The target is a bacterial YdhG-like domain-containing protein.

Target sequence: MATTDKATKEQQAVVDKIDSMPEPYRSIGRRLHEAILSAGPKLKPRLWYGMPGYATGRSTPVIVFFRLDDELMTFGLTEKAQVQRDPAATDALLPCAWYLNEFDEATAVRVGEIVRSAFGE

Starting antibody Fv, with VH and VL each numbered sequentially: VH: QVQLVQSGAEVKKPGSSVKVSCKASGYTFTDADIEWVRQAPGQGLEWMGIILPSSGETDYNQRFKGRVTITADESTSTAYMELSSLRSEDTAVYYCARLDQWETYVADLWGQGTLVTVSS VL: DIVMTQTPLSLSVTPGQPASISCRSSQSDPLIQLLSTYHWYLQKPGQSPQLLIYERYKRFSGVPDRFSGSGSGTDFTLKISRVEAEDVGVYYCMQRYLGSATFGQGTKLEIK

Structure prediction before any mutation:
């Protein structure tokens, strides 16, 4: 009972945070939220230092987050994510954060790939 | 109505410990995080650490290196800050502050402060 | 370590005149900046600190519109368009990185 109430409250807090954003970032945030949860259906949303955050459980570390600062939206991975190289990459870089000002279908596909990789899928 | 009320002033000897309380009222205790900030006489503000009462997670300023312990008791809606191995440099006003997770993550509500005097 | 540097450390202003306080963060790490927010507090004599401006430019509830914030990256400015007697106190900028906070040294504002 109490645990279910807390999980519902945490999920609603993330939705409310996104809904408080001005457009176009509210729409982008909604699409990010949907893309993240579609890619990781076991992920639990909660506010993480005032940001939408996503973890594999209510007591496990946040691995995926996004935020809006002024007019800059950032989608990112924490150090607790399983950061993967692009399979085609020939360099040693490990990507962990992206800026975005738009959200199209290609972006949704890429976000899904990043999220699945971040928790070892 | 929404307030943080801290325990009263304390006088301590060097080498002892102090535990300051911060009682929250007027909101659901686990909806916000509690941080501690101190201010030595005539000096600026110094962040000490934070507790997330919903999970019990804490984070501390490295300058205190294991001397600070922050805890929370949900049943009494009270946060605590304990500073051990006190030195005269620890003489300060100690504040608790609330960071509301539901809105903007800023310290929008502060306790009245607790003077801790460390003298030999 | 993050250091917040405020300029000036002291201001003496004739009532009705403008005031401006600058703040600079020492942290150039893009990841720390990415996860940080920036704020301004006022501590009036004998009182606890109170929030004035959050997230660089947003006025907190009840703060008069003569206060404004601006800036980007690691450089931030608080402006008071017309200083009034009740504005005396010490102004602190602050960077919040995740849960942790770093305050500037403070700027004491006095009335001439």
């Amino acid at each position: 009972m109490a645990t279910t109430d807390k999980a519902t409250k945490e999920q609603q807090a993330v939705v409310d945070k996104i809904d408080s954003m001005p457009e176009p970032y509210r729409s982008i945030g909604r699409r990010l939220h949907e893309a993240i949860l579609s890619a990781g259906p076991k992920l639990k949303p909660r506010l993480w230092y005032g940001m939408p955050g996503y973890a594999t459980g209510r007591s496990t570390p946040v691995i995926v987050f996004f935020r809006l600062d002024d007019e800059l939206m950032t989608f990112g991975l924490t150090e607790k994510a399983q950061v993967q190289r692009d399979p085609a990459a020939t360099d040693a870089l490990l990507p962990c954060a992206w800026y975005l000002n738009e959200f199209d279908e290609a972006t949704a596909v890429r976000v899904g790939e990043i999220v699945r990789s971040a928790f070892g899928e | 109505q929404v307030q943080l009320v801290q325990s009263g002033a304390e006088v301590k000897k060097p080498g002892s410990s102090v535990k300051v309380s911060c009682k929250a009222s007027g909101y659901t205790f686990t909806d916000a995080d509690i941080e501690w900030v101190r201010q030595a006489p005539g000096q600026g503000l110094e962040w000490m650490g934070i507790i997330l009462p919903s999970s019990g997670e804490t984070d501390y300023n490295q300058r205190f290196k294991g001397r600070v312990t922050i805890t929370a008791d949900e049943s009494t809606s009270t946060a605590y800050m304990e500073l051990s191995s006190l030195r005269s440099e620890d003489t300060a006003v100690y504040y608790c502050a609330r960071l509301d997770q539901w809105e903007t993550y800023v310290a929008d509500l502060w306790g009245q402060g607790t003077l801790v005097t460390v003298s030999s | 370590d993050i250091v917040m540097t405020q300029t000036p450390l002291s201001l003496s202003v004739t009532p009705g005149q403008p005031a401006s306080i600058s703040c600079r963060s020492s942290q150039s790490d893009p990841l720390i900046q990415l996860l940080s927010t920036y704020h301004w507090y006022l501590q009036k004599p004998g009182q606890s600190p109170q929030l004035l401006i959050y997230e660089r430019y947003k006025r907190f509830s009840g703060v008069p519109d003569r206060f404004s914030g601006s800036g980007s990256g690691t450089d931030f400015t608080l402006k008071i368009s017309r200083v009034e007697a009740e504005d005396v106190g010490v102004y602190y900028c602050m960077q919040r990185y995740l849960g942790s906070a770093t305050f500037g040294q403070g700027t004491k504002l006095e009335i001439k």

Every structure and binding change we discuss is a computer prediction, not a laboratory measurement.

## Variant 1: VH W102→D

We begin in CDR-H3, where VH W102 rests against target K9, and substitute aspartate. Relative to the starting design, our first reference, this variant is predicted to bind far worse.

No reliable bound arrangement emerges, so we have no new contacts to read. A carboxylate near a lysine may sound attractive, but this position probably needs nonpolar surface that a short, charged side chain cannot supply.

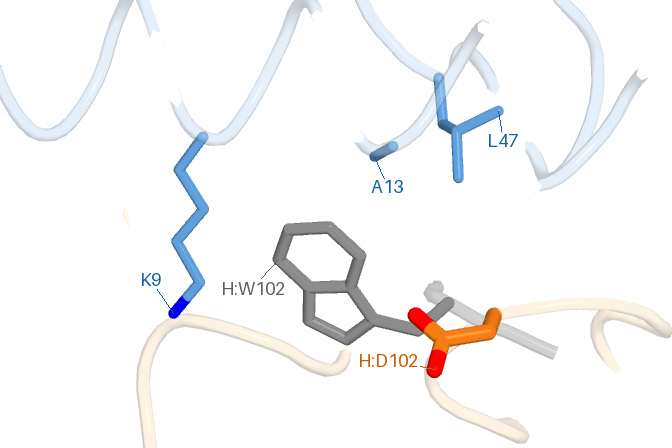
VH W102→D overlaid on the reference pose, with the old side chain gray, the new one orange, and target K9, A13 and L47 blue. These views use one predicted model apiece and draw its polar contacts as dashes; the discussion ignores those that don't recur across predictions.

## Variant 2: VL S36→Y

In CDR-L1, VL S36 makes a backbone hydrogen bond to target R67. What substituting tyrosine does to predicted binding is essentially nothing, so we keep serine.

The tyrosine only grazes R67. The hydrogen bond is no longer evident, which suggests it contributes little.

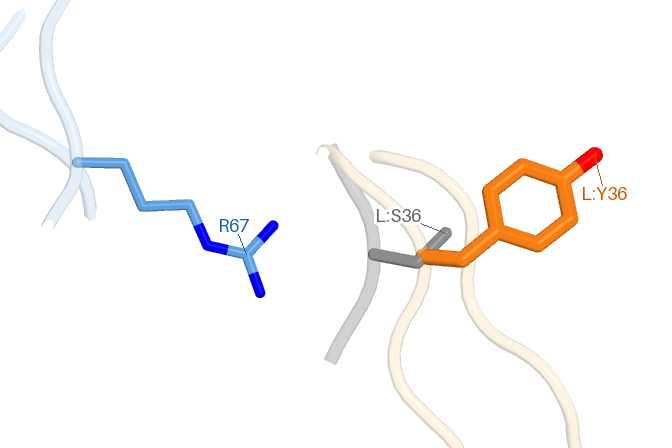
VL S36→Y beside target R67.

## Variant 3: VH Y105→F

Back in CDR-H3, VH Y105 lies against the target loop at Y49 and G50. Phenylalanine removes just its hydroxyl. For this substitution, predicted binding is lower.

The variant cannot be placed on the target with confidence. The hydroxyl seems to matter, although the tyrosine's packing contacts do not tell us why.

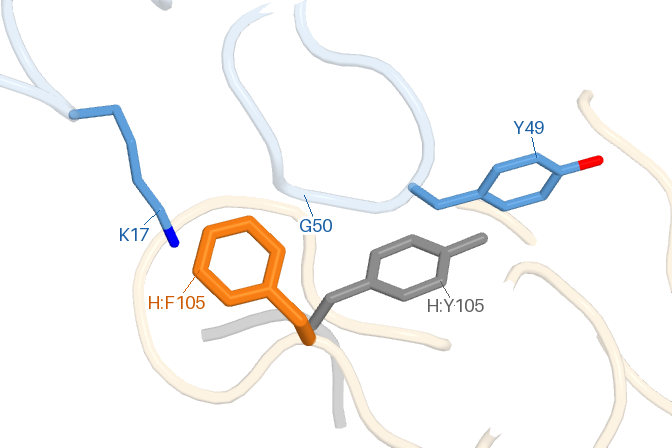
VH Y105→F overlaid on the reference pose, with target K17, Y49 and G50.

## Variant 4: VH E57→M

Now take VH E57 in CDR-H2, which just brushes target Y49, and make it methionine. The resulting binder is predicted to be comparable to the reference, and glutamate stays.

Methionine finds no lasting partner on the target, so its extra hydrophobic surface presumably goes unused.

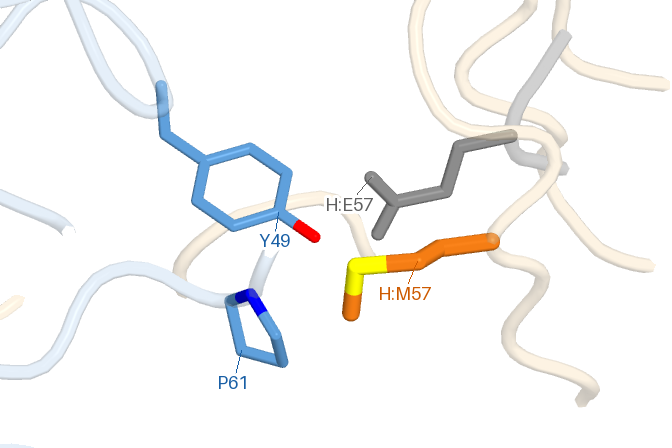
VH E57→M with target Y49 and P61.

## Variant 5: VH Y105→L

Here leucine replaces the VH Y105 ring that sits against target Y49 and G50. The computed verdict is greatly reduced binding.

We get no trustworthy picture of the complex. Leucine is hydrophobic, but it lacks both the flat ring and the hydroxyl, and probably fits this loop poorly.

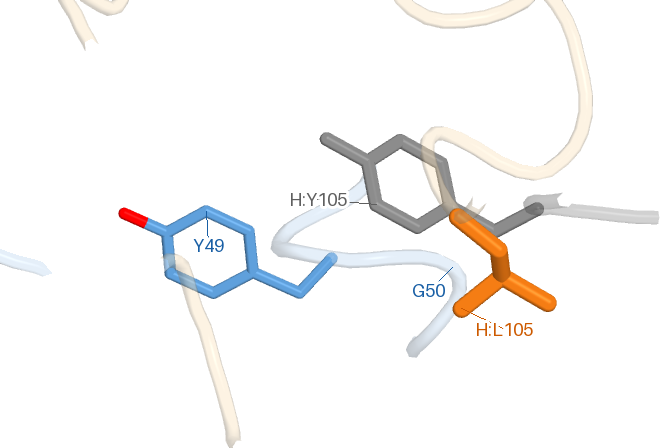
VH Y105→L with target Y49 and G50.

## Variant 6: VL G99→L

In CDR-L3, VL G99 makes only glancing contact with target Y49. Relative to the reference, a leucine here is expected to bind worse.

The binding geometry becomes uncertain. There may be no room for a side chain, or the loop may need a backbone shape that glycine adopts more easily.

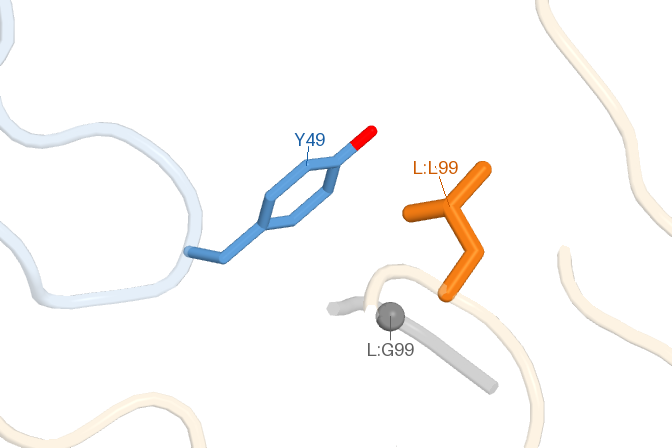
VL G99→L beside target Y49.

## Variant 7: VH Y105→N

Next, asparagine puts a small polar amide where VH Y105 meets target Y49 and G50. What this does to predicted binding is reduce it sharply.

Again there is no dependable bound structure. Polarity without the ring is apparently no replacement for tyrosine, and our reference is still the starting design.

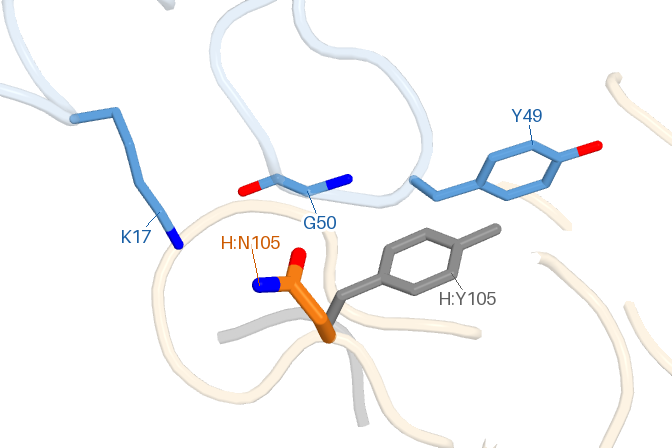
VH Y105→N overlaid on the reference pose, with target K17, Y49 and G50.

## Variant 8: VH W102→M

We return to VH W102, the tryptophan against target K9, and substitute methionine. For this variant, predicted binding is higher, and it becomes the reference.

VH M102 settles against A13 in a target helix, while neighbouring VH Q101 gains a hydrogen bond to the backbone of target L47. A slim, flexible side chain may let the loop seat better while keeping the nonpolar character that aspartate lacks.

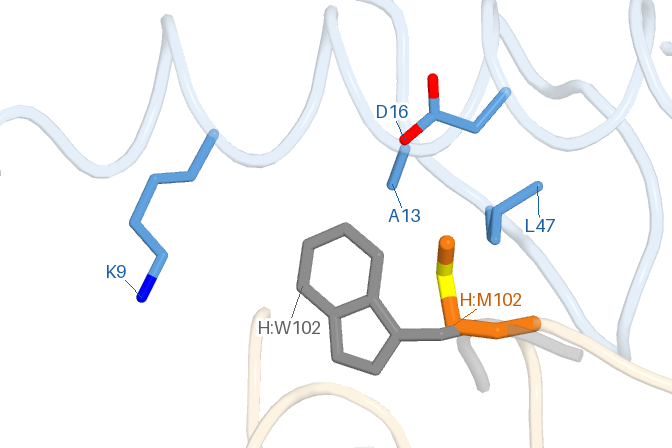
VH W102→M with target K9, A13, D16 and L47.

## Variant 9: VH Y105→F

With VH M102 in place, we again remove the hydroxyl from VH Y105, which still lies against target Y49 and G50. This binder is predicted to be much weaker than the reference.

Its placement is unresolved, so the cause remains unclear. Still, phenylalanine falls short in both backgrounds, which points to a need for the whole tyrosine.

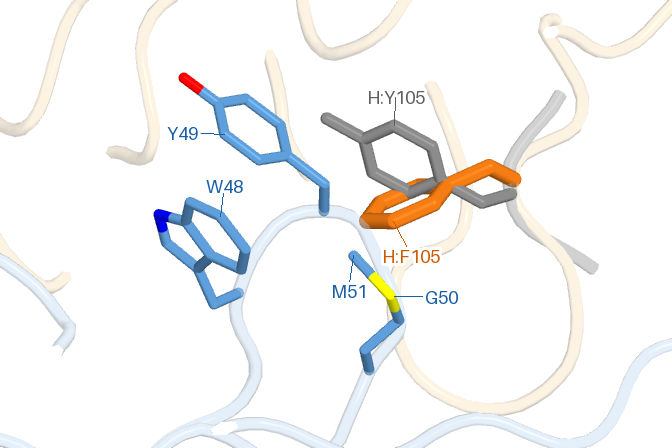
VH Y105→F overlaid on the reference pose, with target W48, Y49, G50 and M51.

## Variant 10: VL Y57→S

In CDR-L2, VL Y57 hydrogen-bonds to target D70, and we shorten it to serine. The verdict from the prediction is roughly unchanged binding, so tyrosine stays.

Serine makes no stable contact, and the bond from VH Q101 to the target L47 backbone also disappears. Neither bond seems decisive here.

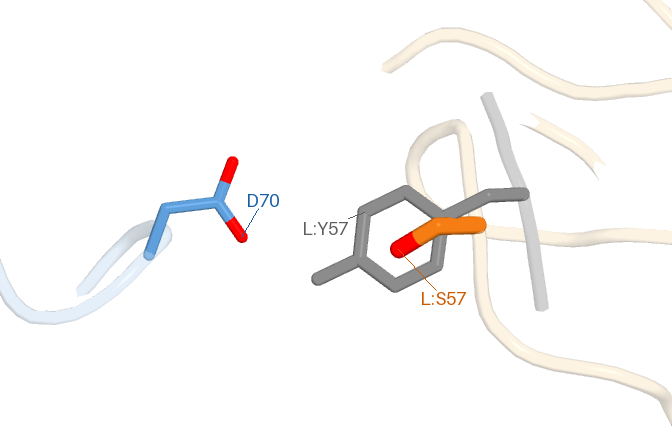
VL Y57→S with target D70.

## Variant 11: VH T104→N

VH T104 sits in CDR-H3 without any persistent target contact. Relative to the reference, asparagine here is expected to bind about the same, and we do not carry it forward.

Asparagine does not engage the target either, which probably explains the tolerance. The bond between VH Q101 and target L47 again drops out at no clear cost.

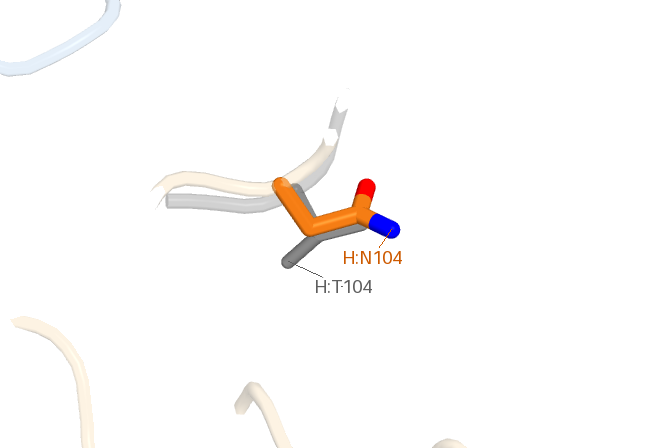
VH T104→N, with no target residue close enough to draw.

## Variant 12: VL L31→Y

In CDR-L1, VL L31 scarcely reaches target C96, and we substitute tyrosine. What this does to predicted binding is improve it, so VL Y31 joins VH M102 in the reference.

The tyrosine packs against target C96 and hydrogen-bonds to the backbone of target L77. The likely advantage is reach: a longer side chain with a polar tip can cross the gap and meet a backbone group.

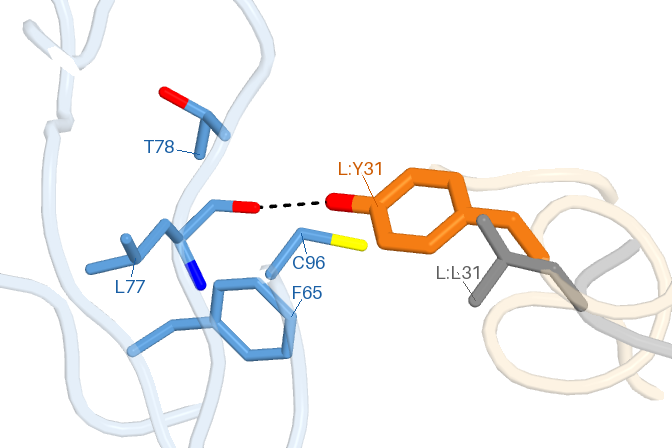
VL L31→Y with target F65, L77, T78 and C96.

## Variant 13: VH Q101→Y

By now VH Q101, in CDR-H3, hydrogen-bonds to the backbone of target L47 and G50, leans on target L47 and Y49, and bonds through its own backbone to target K17. For tyrosine in its place, predicted binding is lower, and we keep glutamine.

Tyrosine retains the K17 bond and packs against L47 and G50, but loses both bonds to their backbone. Elsewhere, VL Y31 gains packing on target A97, and VL L35 a backbone bond to target R67. Against that, VH S54 loses its backbone bond to target R58, VH S55 its packing on target R46, and VL K58 its salt bridge to target D70. The amide probably suits this stretch of backbone better than a ring, though the wider shifts may also contribute.

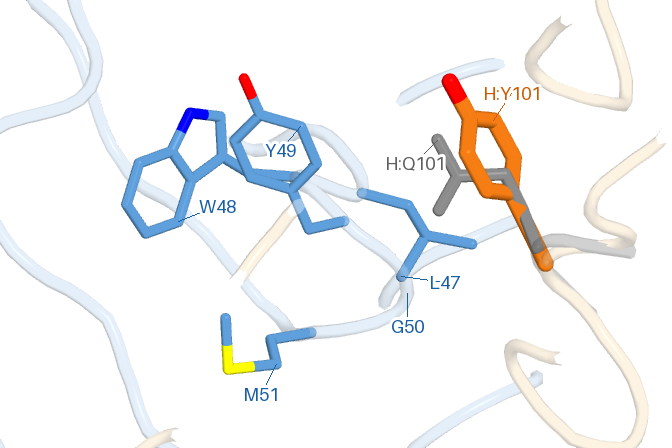
VH Q101→Y with target L47, W48, Y49, G50 and M51.

## Variant 14: VH P53→V

In CDR-H2, VH P53 has no sustained contact with the target, and we replace it with valine. This binder is predicted to be stronger than the reference and takes its place.

Valine makes no steady contact either. However, VH S54 gains a hydrogen bond to target E10, while VH S55 comes away from target R46. The effect looks indirect: removing proline's constraint may let the loop reposition.

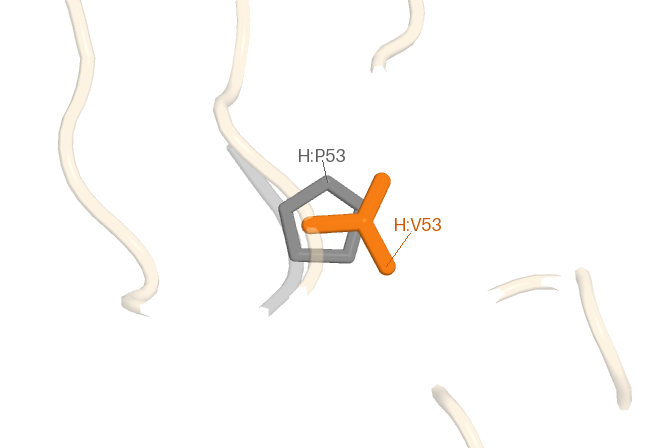
VH P53→V, with no target residue near enough to show.

## What this target wants

The best design of the series carries VH P53→V, VH W102→M and VL L31→Y. It is predicted to bind far better than the start, with moderate confidence in the modelled interface.

Final sequence: VH: QVQLVQSGAEVKKPGSSVKVSCKASGYTFTDADIEWVRQAPGQGLEWMGIILVSSGETDYNQRFKGRVTITADESTSTAYMELSSLRSEDTAVYYCARLDQMETYVADLWGQGTLVTVSS VL: DIVMTQTPLSLSVTPGQPASISCRSSQSDPYIQLLSTYHWYLQKPGQSPQLLIYERYKRFSGVPDRFSGSGSGTDFTLKISRVEAEDVGVYYCMQRYLGSATFGQGTKLEIK

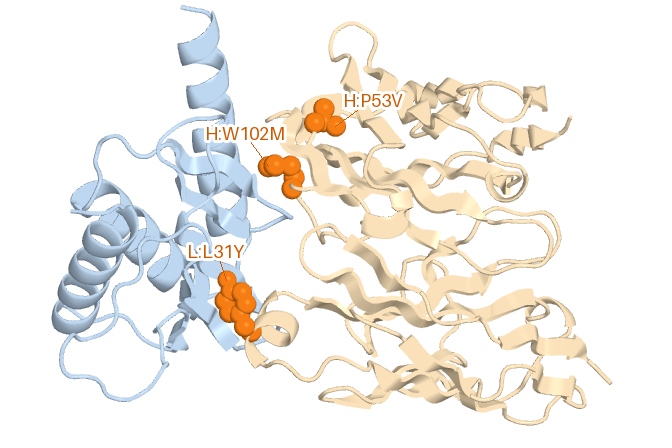
The final complex, with the target pale blue, the binder pale orange, and side chains that differ from the start as orange spheres.

The predictions favor a close fit around target L47 to G50, with tyrosine at VH 105 for packing, glutamine at VH 101 for bonds to the backbone, and glycine at VL 99. They also favor a flexible, nonpolar methionine at VH 102 against target A13, a tyrosine at VL 31 reaching target L77 and C96, and valine over proline at VH 53.

Other modelled contacts go untested by substitution. Leucines supply much of the packing: VH L52 on target Y49, VL L98 on target W48 and Y49, VL L35 on target M51 and F65, and VL L34 on target T74 and Y99. Salt bridges join VH E74 to target K6 and VL K58 to target D70.

The substitutions tried at VL 36, VL 57, VH 57 and VH 104 make little predicted difference, although VH E57 pairs with target R46 in the final design and may matter more there. What the predictions tell us to avoid is aspartate at VH 102, a bulky ring at VH 101, added bulk at VL 99, and giving up either the ring or the hydroxyl of VH Y105.